The starting design was a 119-residue nanobody directed at the mitochondrial-like chaperone ClpB4 of Brassica napus. All structures and binding outcomes described here came from computation, and none was measured. Residues are numbered sequentially along each chain, not by an antibody scheme.

Target sequence: MNCFQWVQMRRVKNRLEENKIKLEYTQEAVDHLAQLGFDPNNGARPVKRVIEKIVKKEIANKVLKGEFAADDTILLDVDQTSNELVIKKLESDAPVEEMAA

Starting nanobody: QVQLVESGGGLVQAGGSLRLSCAASGSTSSIYAMGWYRQAPGKQRELVATIKPLEDTEYADSVKGRFTISRDNAKNTVYLQMNSLKPEDTAVYYCRHLTVRSGRRYDYWGQGTQVTVSS

Predicted structure:
């Protein structure tokens, strides 16, 4: 099931790394993307298209607006209040150990 | 907050196997990385294995092929299956979780579980 998300999400991650930007995501975000790919409405779309439209375009727009710089880490998460995907800069006051970097 | 409890350590003969578990309690939403570290007497703590979403795993060279990290998201639990154990694997093993709340990273550690491998 998740190998499809692996391919598309890995592509986004690799392209960001070409620009020296890291991408991380929570399990909640991964689960949310999988659910969006099974929307029962007539507008239901494969997870690939959801990643392209929501994740890739939103990240690109924020990079163009200068919201992220080289060596930043982008976090893909779910806002608990709105239950929507959010794209934020992962905040850290000090270098984190290798597991997080 | 989050509390991590390791279990499954103990004494085992070389060549044997152990399975470590680390259960998280409290508010554990938005976990983006889990892992195991170990510290032998007189040595610095070292990374053993990590797991991130989409089964993105990474292992220290010294344990590749012998140890397997896995997770059960429904139980907020991470496991370390340790096979072909060697005396060099003797250490206190620590569980680590990285979580996110409001865009900030939080780092949680367990209290550790002793693994002793005899020859």
């Amino acid at each position: 099931m998740n190998c499809f998300q692996w391919v598309q999400m890995r592509r986004v991650k690799n392209r960001l790394e070409e620009n020296k930007i890291k991408l991380e995501y929570t399990q909640e975000a991964v689960d949310h993307l999988a659910q969006l790919g099974f929307d029962p409405n007539n507008g239901a779309r494969p997870v690939k298209r959801v990643i392209e439209k929501i994740v890739k375009k939103e990240i690109a727009n924020k990079v163009l607006k200068g919201e992220f710089a080289a060596d930043d880490t982008i976090l893909l998460d779910v806002d608990q209040t709105s239950n929507e995907l959010v794209i934020k800069k992962l905040e850290s006051d000090a270098p984190v150990e290798e597991m997080a970097a | 907050q989050v509390q991590l409890v390791e279990s499954g350590g103990g004494l085992v003969q070389a060549g044997g196997s152990l399975r470590l578990s680390c259960a998280a309690s409290g508010s554990t939403s938005s976990i983006y990385a889990m892992g195991w570290y170990r510290q032998a007497p007189g040595k610095q703590r070292e990374l053993v294995a990590t797991i991130k979403p989409l089964e993105d795993t990474e292992y220290a060279d010294s344990v590749k092929g012998r140890f397997t990290i896995s997770r059960d998201n429904a139980k907020n639990t991470v496991y370390l299956q340790m096979n072909s154990l060697k005396p060099e694997d003797t250490a206190v093993y620590y569980c680590r979780h990285l979580t996110v709340r409001s865009g900030r990273r939080y780092d949680y550690w367990g209290q550790g579980t002793q693994v002793t491998v005899s020859s």

All three binding loops touched the target. In CDR1, S30 and Y32 lay against the target's E24–T26 stretch, and I31 made a backbone hydrogen bond with its Q27. In CDR2, P53 rested on the target's Y25–Q27 and L54 on a largely hydrophobic patch around its W6, M9 and V30, while K52 and D56 formed salt bridges with its E24 and K13. CDR3 placed V100 against the target's L75 and L90, then ran along its E91–D93 loop.

## Trial 1: I31Q/T50V/V100W

Against the starting design, the I31Q/T50V/V100W variant lost heavily on predicted affinity. It could not be placed on the target with confidence. The binder's I31 had bonded through its backbone, and T50 had made no steady contact. V100 had fitted against the target's L75 and L90, where a bulky indole may have lacked room, but the three mutations could not be judged separately.

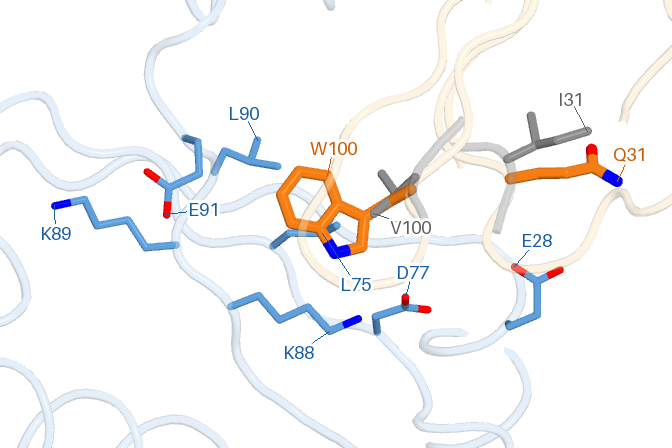
V100W and I31Q near the target's E28, L75 and L90, with old side chains in gray, new ones in orange and target residues in blue. Here and below, any dashes link polar atoms that lie close in one sampled model; the description keeps to bonds found in a majority of the models.

## Trial 2: K52R

K52R, in CDR2, favored binding in the prediction and gave a new best design. Arginine kept the salt bridge to the target's E24, although it came close to the like charge of the target's K13 and the binder's I31 lost its backbone hydrogen bond. These contacts did not explain the gain, though the broad guanidinium group may have engaged the carboxylate better than lysine's amine.

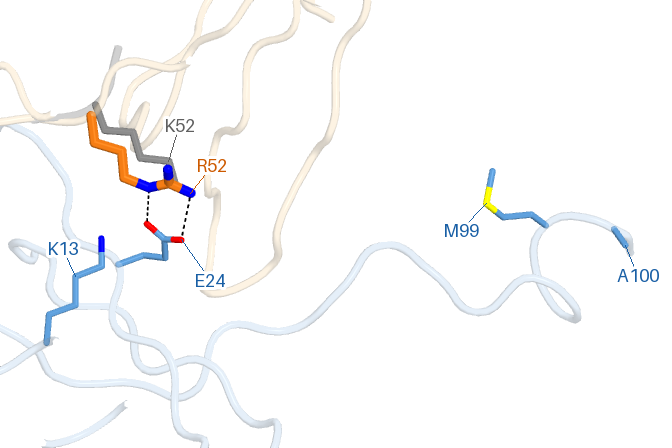
K52R beside the target's K13 and E24.

## Trial 3: L54S/V100K

According to the model, L54S/V100K likely diminished binding greatly relative to the K52R design. No reliable pose emerged. Serine withdrew the hydrocarbon that had covered the target's W6, M9 and V30, and lysine brought a charge to the site facing its L75 and L90. Either could have been costly, since both altered a nonpolar contact.

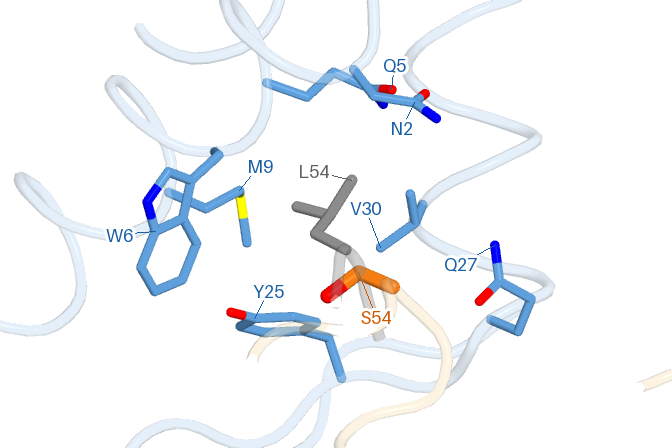
L54S, laid onto the earlier design's pose, near the target's W6, M9 and V30.

## Trial 4: I31Q/P53M

For the I31Q/P53M variant, predicted affinity declined steeply. The binder's I31 had by then only grazed the target's T26 and Q27, whereas P53 had lain against its Y25–Q27. Methionine exchanged a rigid ring for a flexible chain, but with no dependable structure, the loss could not be traced to either mutation.

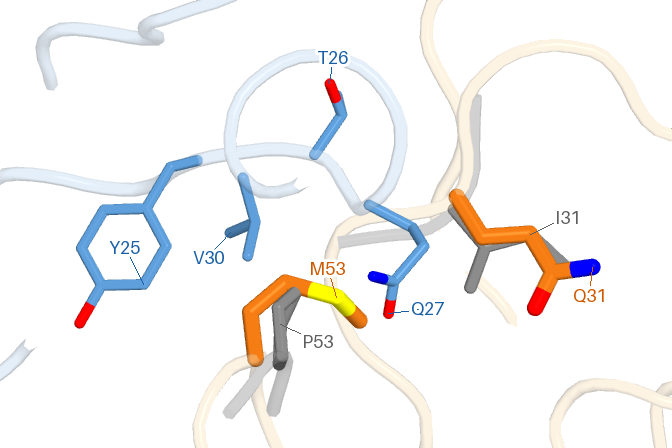
P53M and I31Q beside the target's Y25, T26 and Q27.

## Trial 5: G103Q/R105I

Put simply, G103Q/R105I was expected to make the nanobody stick far less tightly. Its position on the target became uncertain. Both original CDR3 residues had made backbone hydrogen bonds with the target's E91, and R105 had also leaned on its L90. Glycine allows backbone angles that other residues resist, so the loop may have changed shape; the loss of a positive charge beside an acidic stretch was another possible cause.

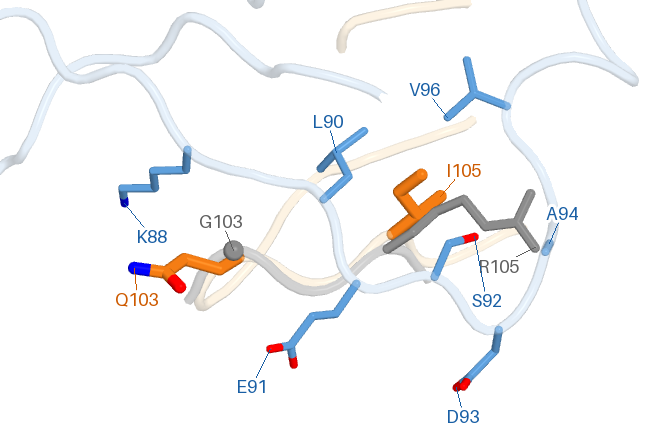
R105I and G103Q along the target's L90–D93.

## Trial 6: P53M/L54F

Judged against the best design so far, P53M/L54F conferred much weaker predicted binding. The model settled on no convincing complex. These CDR2 neighbors had covered the target's Y25–Q27 and its W6 patch. Both replacements were nonpolar, so keeping hydrophobic character was not enough, and shape may have mattered. Methionine at 53 had now appeared in two losing pairs, but never alone.

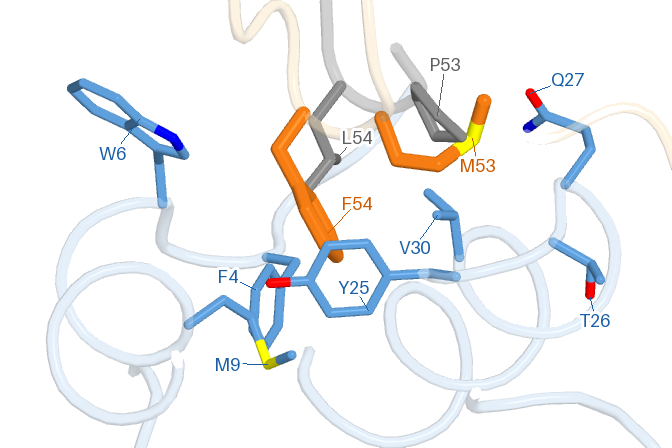
L54F and P53M near the target's W6, M9, Y25 and V30.

## Trial 7: D56Y

Against the best design so far, the D56Y variant roughly tied on predicted affinity and was not kept. The binder's aspartate had touched the target's W6 and formed a salt bridge with its K13; tyrosine only brushed the target's R10, K13 and Y25. Elsewhere, the binder's R71 gained a hydrogen bond to the target's Q27, and L54 lost touch with its Q5. The salt bridge appeared dispensable, or else its loss was offset.

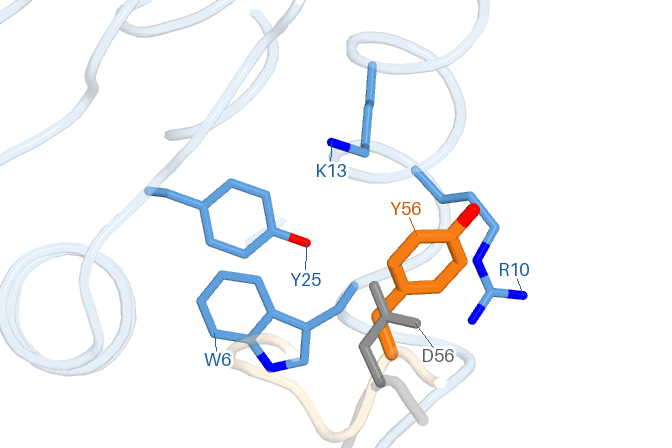
D56Y beside the target's W6, R10, K13 and Y25.

## Trial 8: S29L/P53L/D107S

S29L/P53L/D107S, spread over the three loops, strongly disfavored binding in the model. No trustworthy pose was found. The binder's S29 had lacked a steady contact, and D107 had scarcely reached the target's D93. That made P53, on the target's Y25–Q27, the most direct suspect, although the other mutations could have altered loop shape.

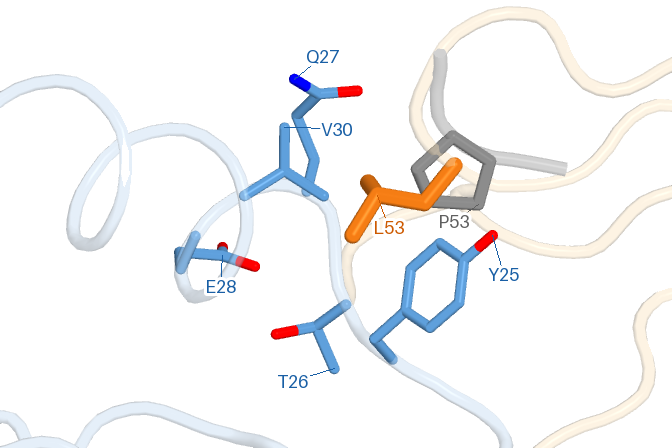
P53L, laid onto the earlier design's pose, near the target's Y25–E28 and V30.

## Trial 9: R52D

The model indicated that R52D likely diminished binding severely. The variant had no well-defined placement. Reversing the charge replaced the salt-bridge partner of the target's E24 with a short side chain that would repel it. With lysine workable and arginine better, this position appeared to need a long, positive residue, despite the target's nearby K13.

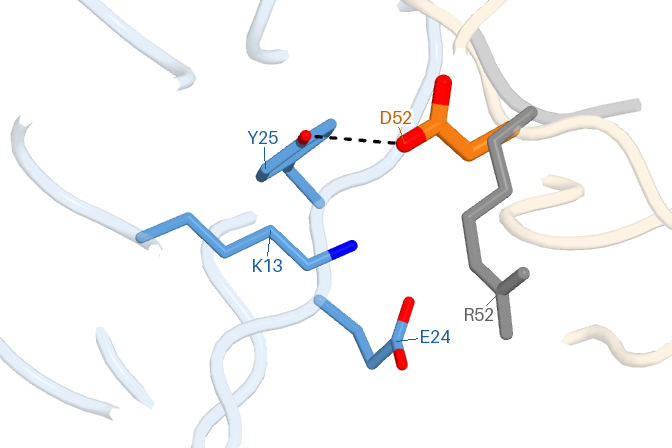
R52D with the target's K13, E24 and Y25.

## Trial 10: Y32N/R104K

For the Y32N/R104K variant, computed affinity fell sharply. Its binding geometry was unresolved. The binder's Y32 had spanned the target's E24, T26 and L90, a surface that a small amide could hardly cover. R104 had rested on the target's E91, and lysine preserved its charge. Y32N was thus the more drastic mutation, though this pair did not isolate it.

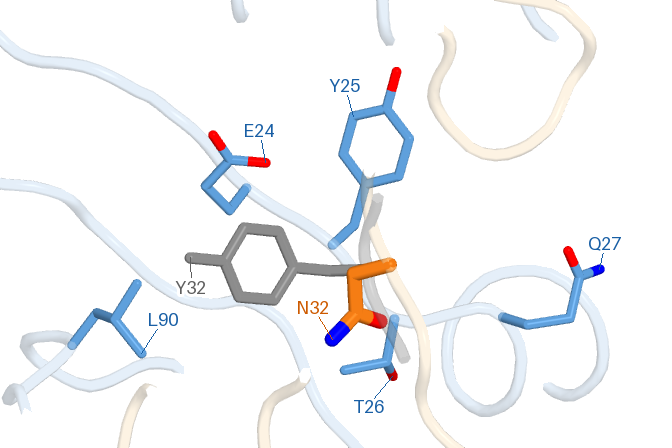
Y32N near the target's E24, T26 and L90.

## Trial 11: S30G/D107E

In plain terms, S30G/D107E was predicted to make the nanobody stick more tightly, and both mutations were carried forward with K52R. The binder's serine had touched the target's T26 and hydrogen-bonded to its D77; glycine instead bonded through its backbone to the target's E28. I31 recovered its backbone bond with the target's Q27, R71 also bonded to that residue, and P53 traded contact with the target's T26 for its V30.

E107 made no steady contact, where aspartate had grazed the target's D93. A more flexible CDR1 settling into better backbone bonding was a plausible explanation, but neither mutation was tested alone.

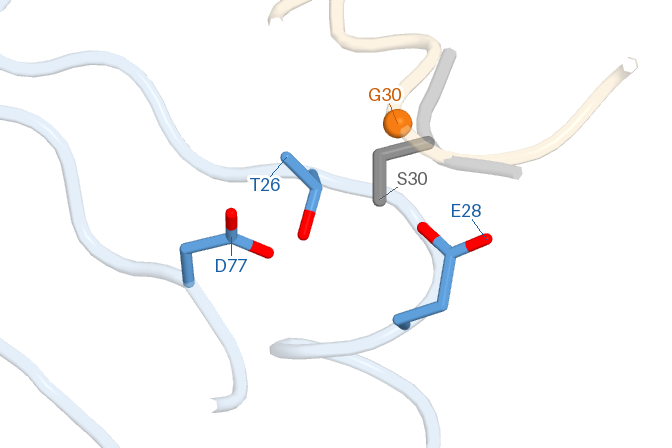
S30G beside the target's T26, E28 and D77.

## Trial 12: R105M

Judged against the new best design, R105M conferred weaker predicted binding. Methionine preserved the contact with the target's L90 and the backbone hydrogen bond with its E91, but could not form arginine's salt bridge with its D93. Since the other contacts survived, the positive charge was probably what was missed along this acidic loop.

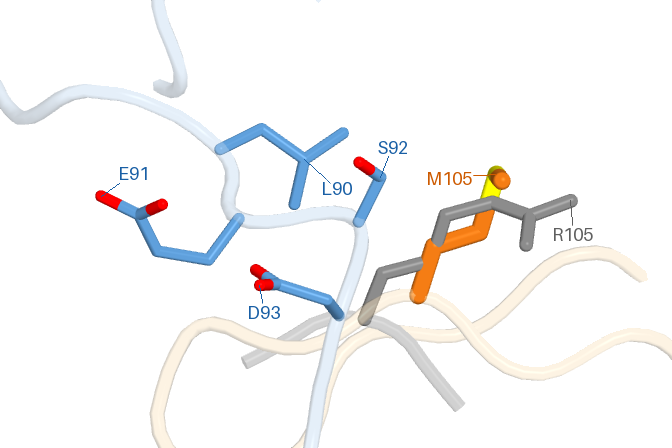
R105M along the target's L90, E91, S92 and D93.

## Trial 13: Y32E

Against the best design so far, the Y32E variant lost on predicted affinity by a wide margin. It yielded no credible pose. The aromatic ring that had covered the target's E24, T26 and L90 gave way to a carboxylate, which would offer less packing surface and could repel the target's E24. This time the loss belonged to position 32 alone.

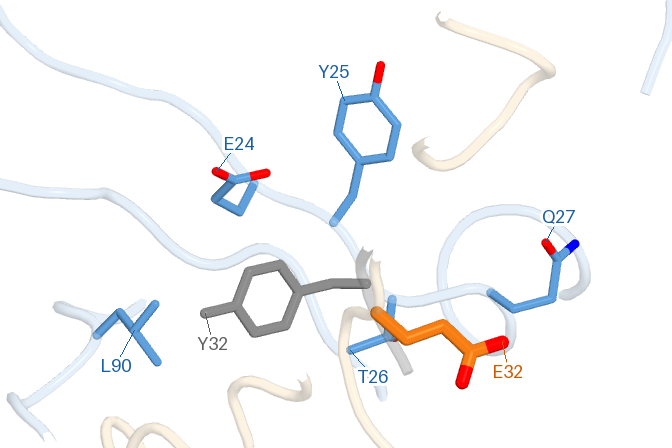
Y32E, laid onto the earlier design's pose, near the target's E24, T26 and L90.

## Trial 14: V100A

V100A, in CDR3, had an essentially neutral influence on predicted binding, and valine was retained. Alanine still touched the target's L75 but no longer reached its L90, so that contact seemed to contribute little. A smaller nonpolar residue was tolerated here, whereas tryptophan and lysine had appeared only in losing combinations.

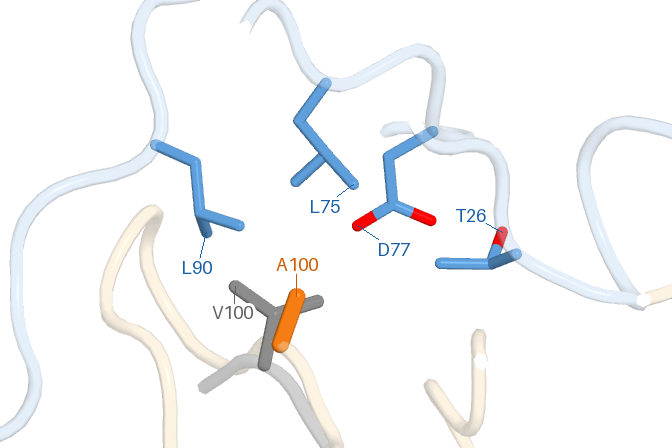
V100A facing the target's L75 and L90.

## Trial 15: Y32R

By the model's account, Y32R likely diminished binding greatly. Arginine gave up tyrosine's packing for a salt bridge with the target's E24 and a contact with its L75, while the binder's R52 lost its own bridge to that glutamate. G103 and R105 also lost their backbone-to-backbone bonds with the target's E91, although R105 found other hydrogen bonds and P53 regained the target's T26.

The new salt bridge therefore seemed to displace an existing one. With both charges faring poorly at 32, the neutral aromatic ring was probably what suited the site.

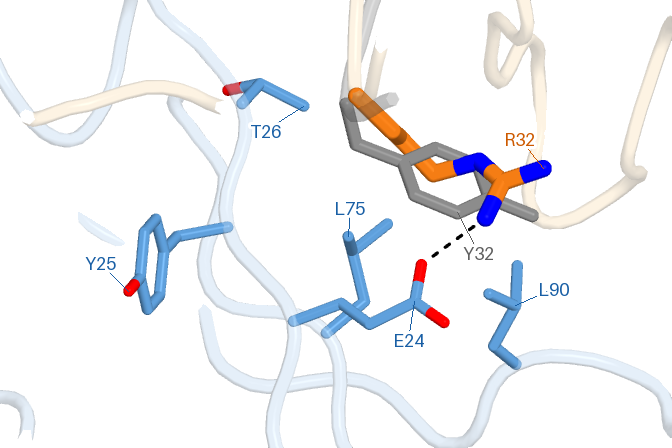
Y32R among the target's E24, T26, L75 and L90.

## Trial 16: T28I/P53W/D56E

For the T28I/P53W/D56E variant, predicted affinity improved, and all three mutations were kept. Tryptophan lay across the target's Y25, T26 and Q27, where proline had touched its Y25, Q27 and V30. Proline was evidently not essential, and a flat ring may have suited this surface. The longer E56 left the target's W6, kept the salt bridge with its K13 and added a hydrogen bond to its Y25. I28 made no steady contact, where threonine had grazed the target's E28.

The binder's R52 gained contact with the target's Y25, L98 with its P95, and R101 formed a salt bridge with its E98. In exchange, Y32 left the target's L90, and the bonds from R71 to its Q27 and from R105 to its E91 disappeared. No single mutation could be credited for so broad a rearrangement.

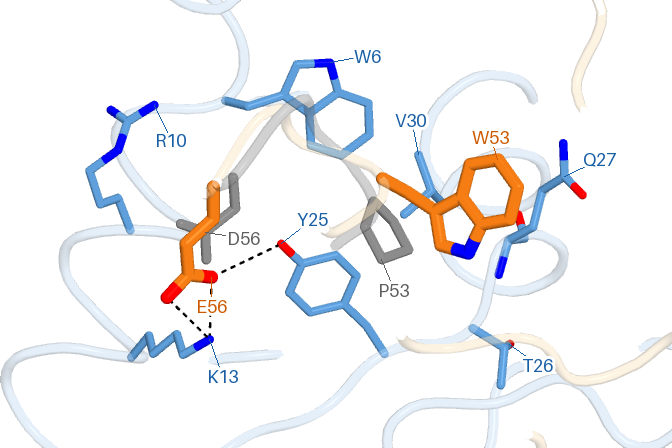
P53W and D56E near the target's K13, Y25, T26 and Q27.

## Trial 17: Y32H/E107T

Simply put, Y32H/E107T was expected to make the nanobody stick much less tightly than the best design so far. It could not be positioned reliably. The binder's Y32 had rested on the target's E24, and E107 had come to lie along its P95–E98, making backbone hydrogen bonds with its V96 and E98. Threonine removed a like charge near the target's E97, yet any relief was outweighed. The smaller, more polar ring at 32 or a disturbed CDR3 could each have been responsible.

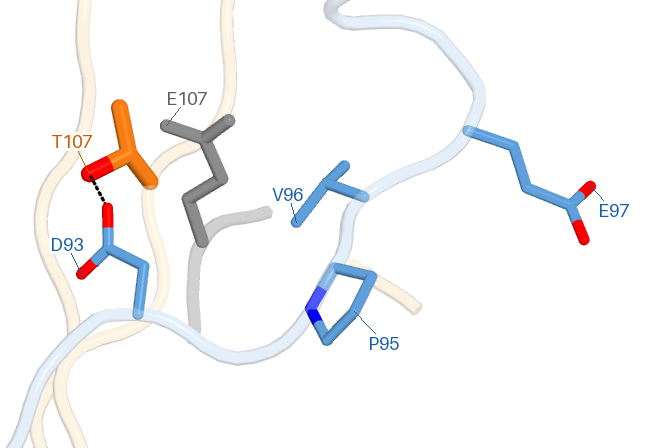
E107T beside the target's D93, P95, V96 and E97.

## What the predictions favored

The best design overall came from trial 16 and carried T28I/S30G/K52R/P53W/D56E/D107E. Its predicted binding was far better than that of the start, although its modelled interface was only moderately confident.

Final nanobody: QVQLVESGGGLVQAGGSLRLSCAASGSISGIYAMGWYRQAPGKQRELVATIRWLEETEYADSVKGRFTISRDNAKNTVYLQMNSLKPEDTAVYYCRHLTVRSGRRYEYWGQGTQVTVSS

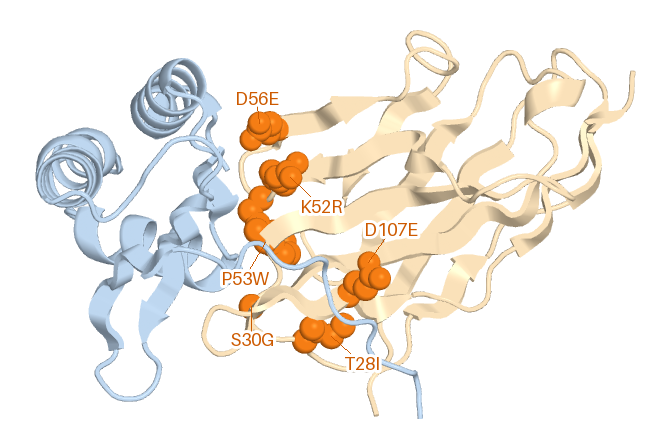
The whole final complex, with the target in pale blue, the binder in pale orange and side chains that differ from the start as orange spheres.

The predictions favored a binder centered on the target's E24–E28. The clearest preferences were tyrosine at binder position 32 and arginine at 52, the first packing against the target's E24 and the second pairing with its charge. Around them, the best design used G30 and I31 for backbone hydrogen bonds, W53 to cover the target's Y25–Q27, L54 for its W6 patch and E56 to reach its K13 and Y25. Support for those choices came mainly from combined mutations, and position 56 also tolerated tyrosine.

In CDR3, the predictions favored a small nonpolar residue at 100, facing the target's L75, and arginine at 105, in a largely basic loop running along the target's acidic tail. They argued against either charge at 32, an acid at 52 and removal of the charge at 105. More tentatively, they disfavored bulk or charge at 100, methionine or leucine at 53, and replacing L54 or G103.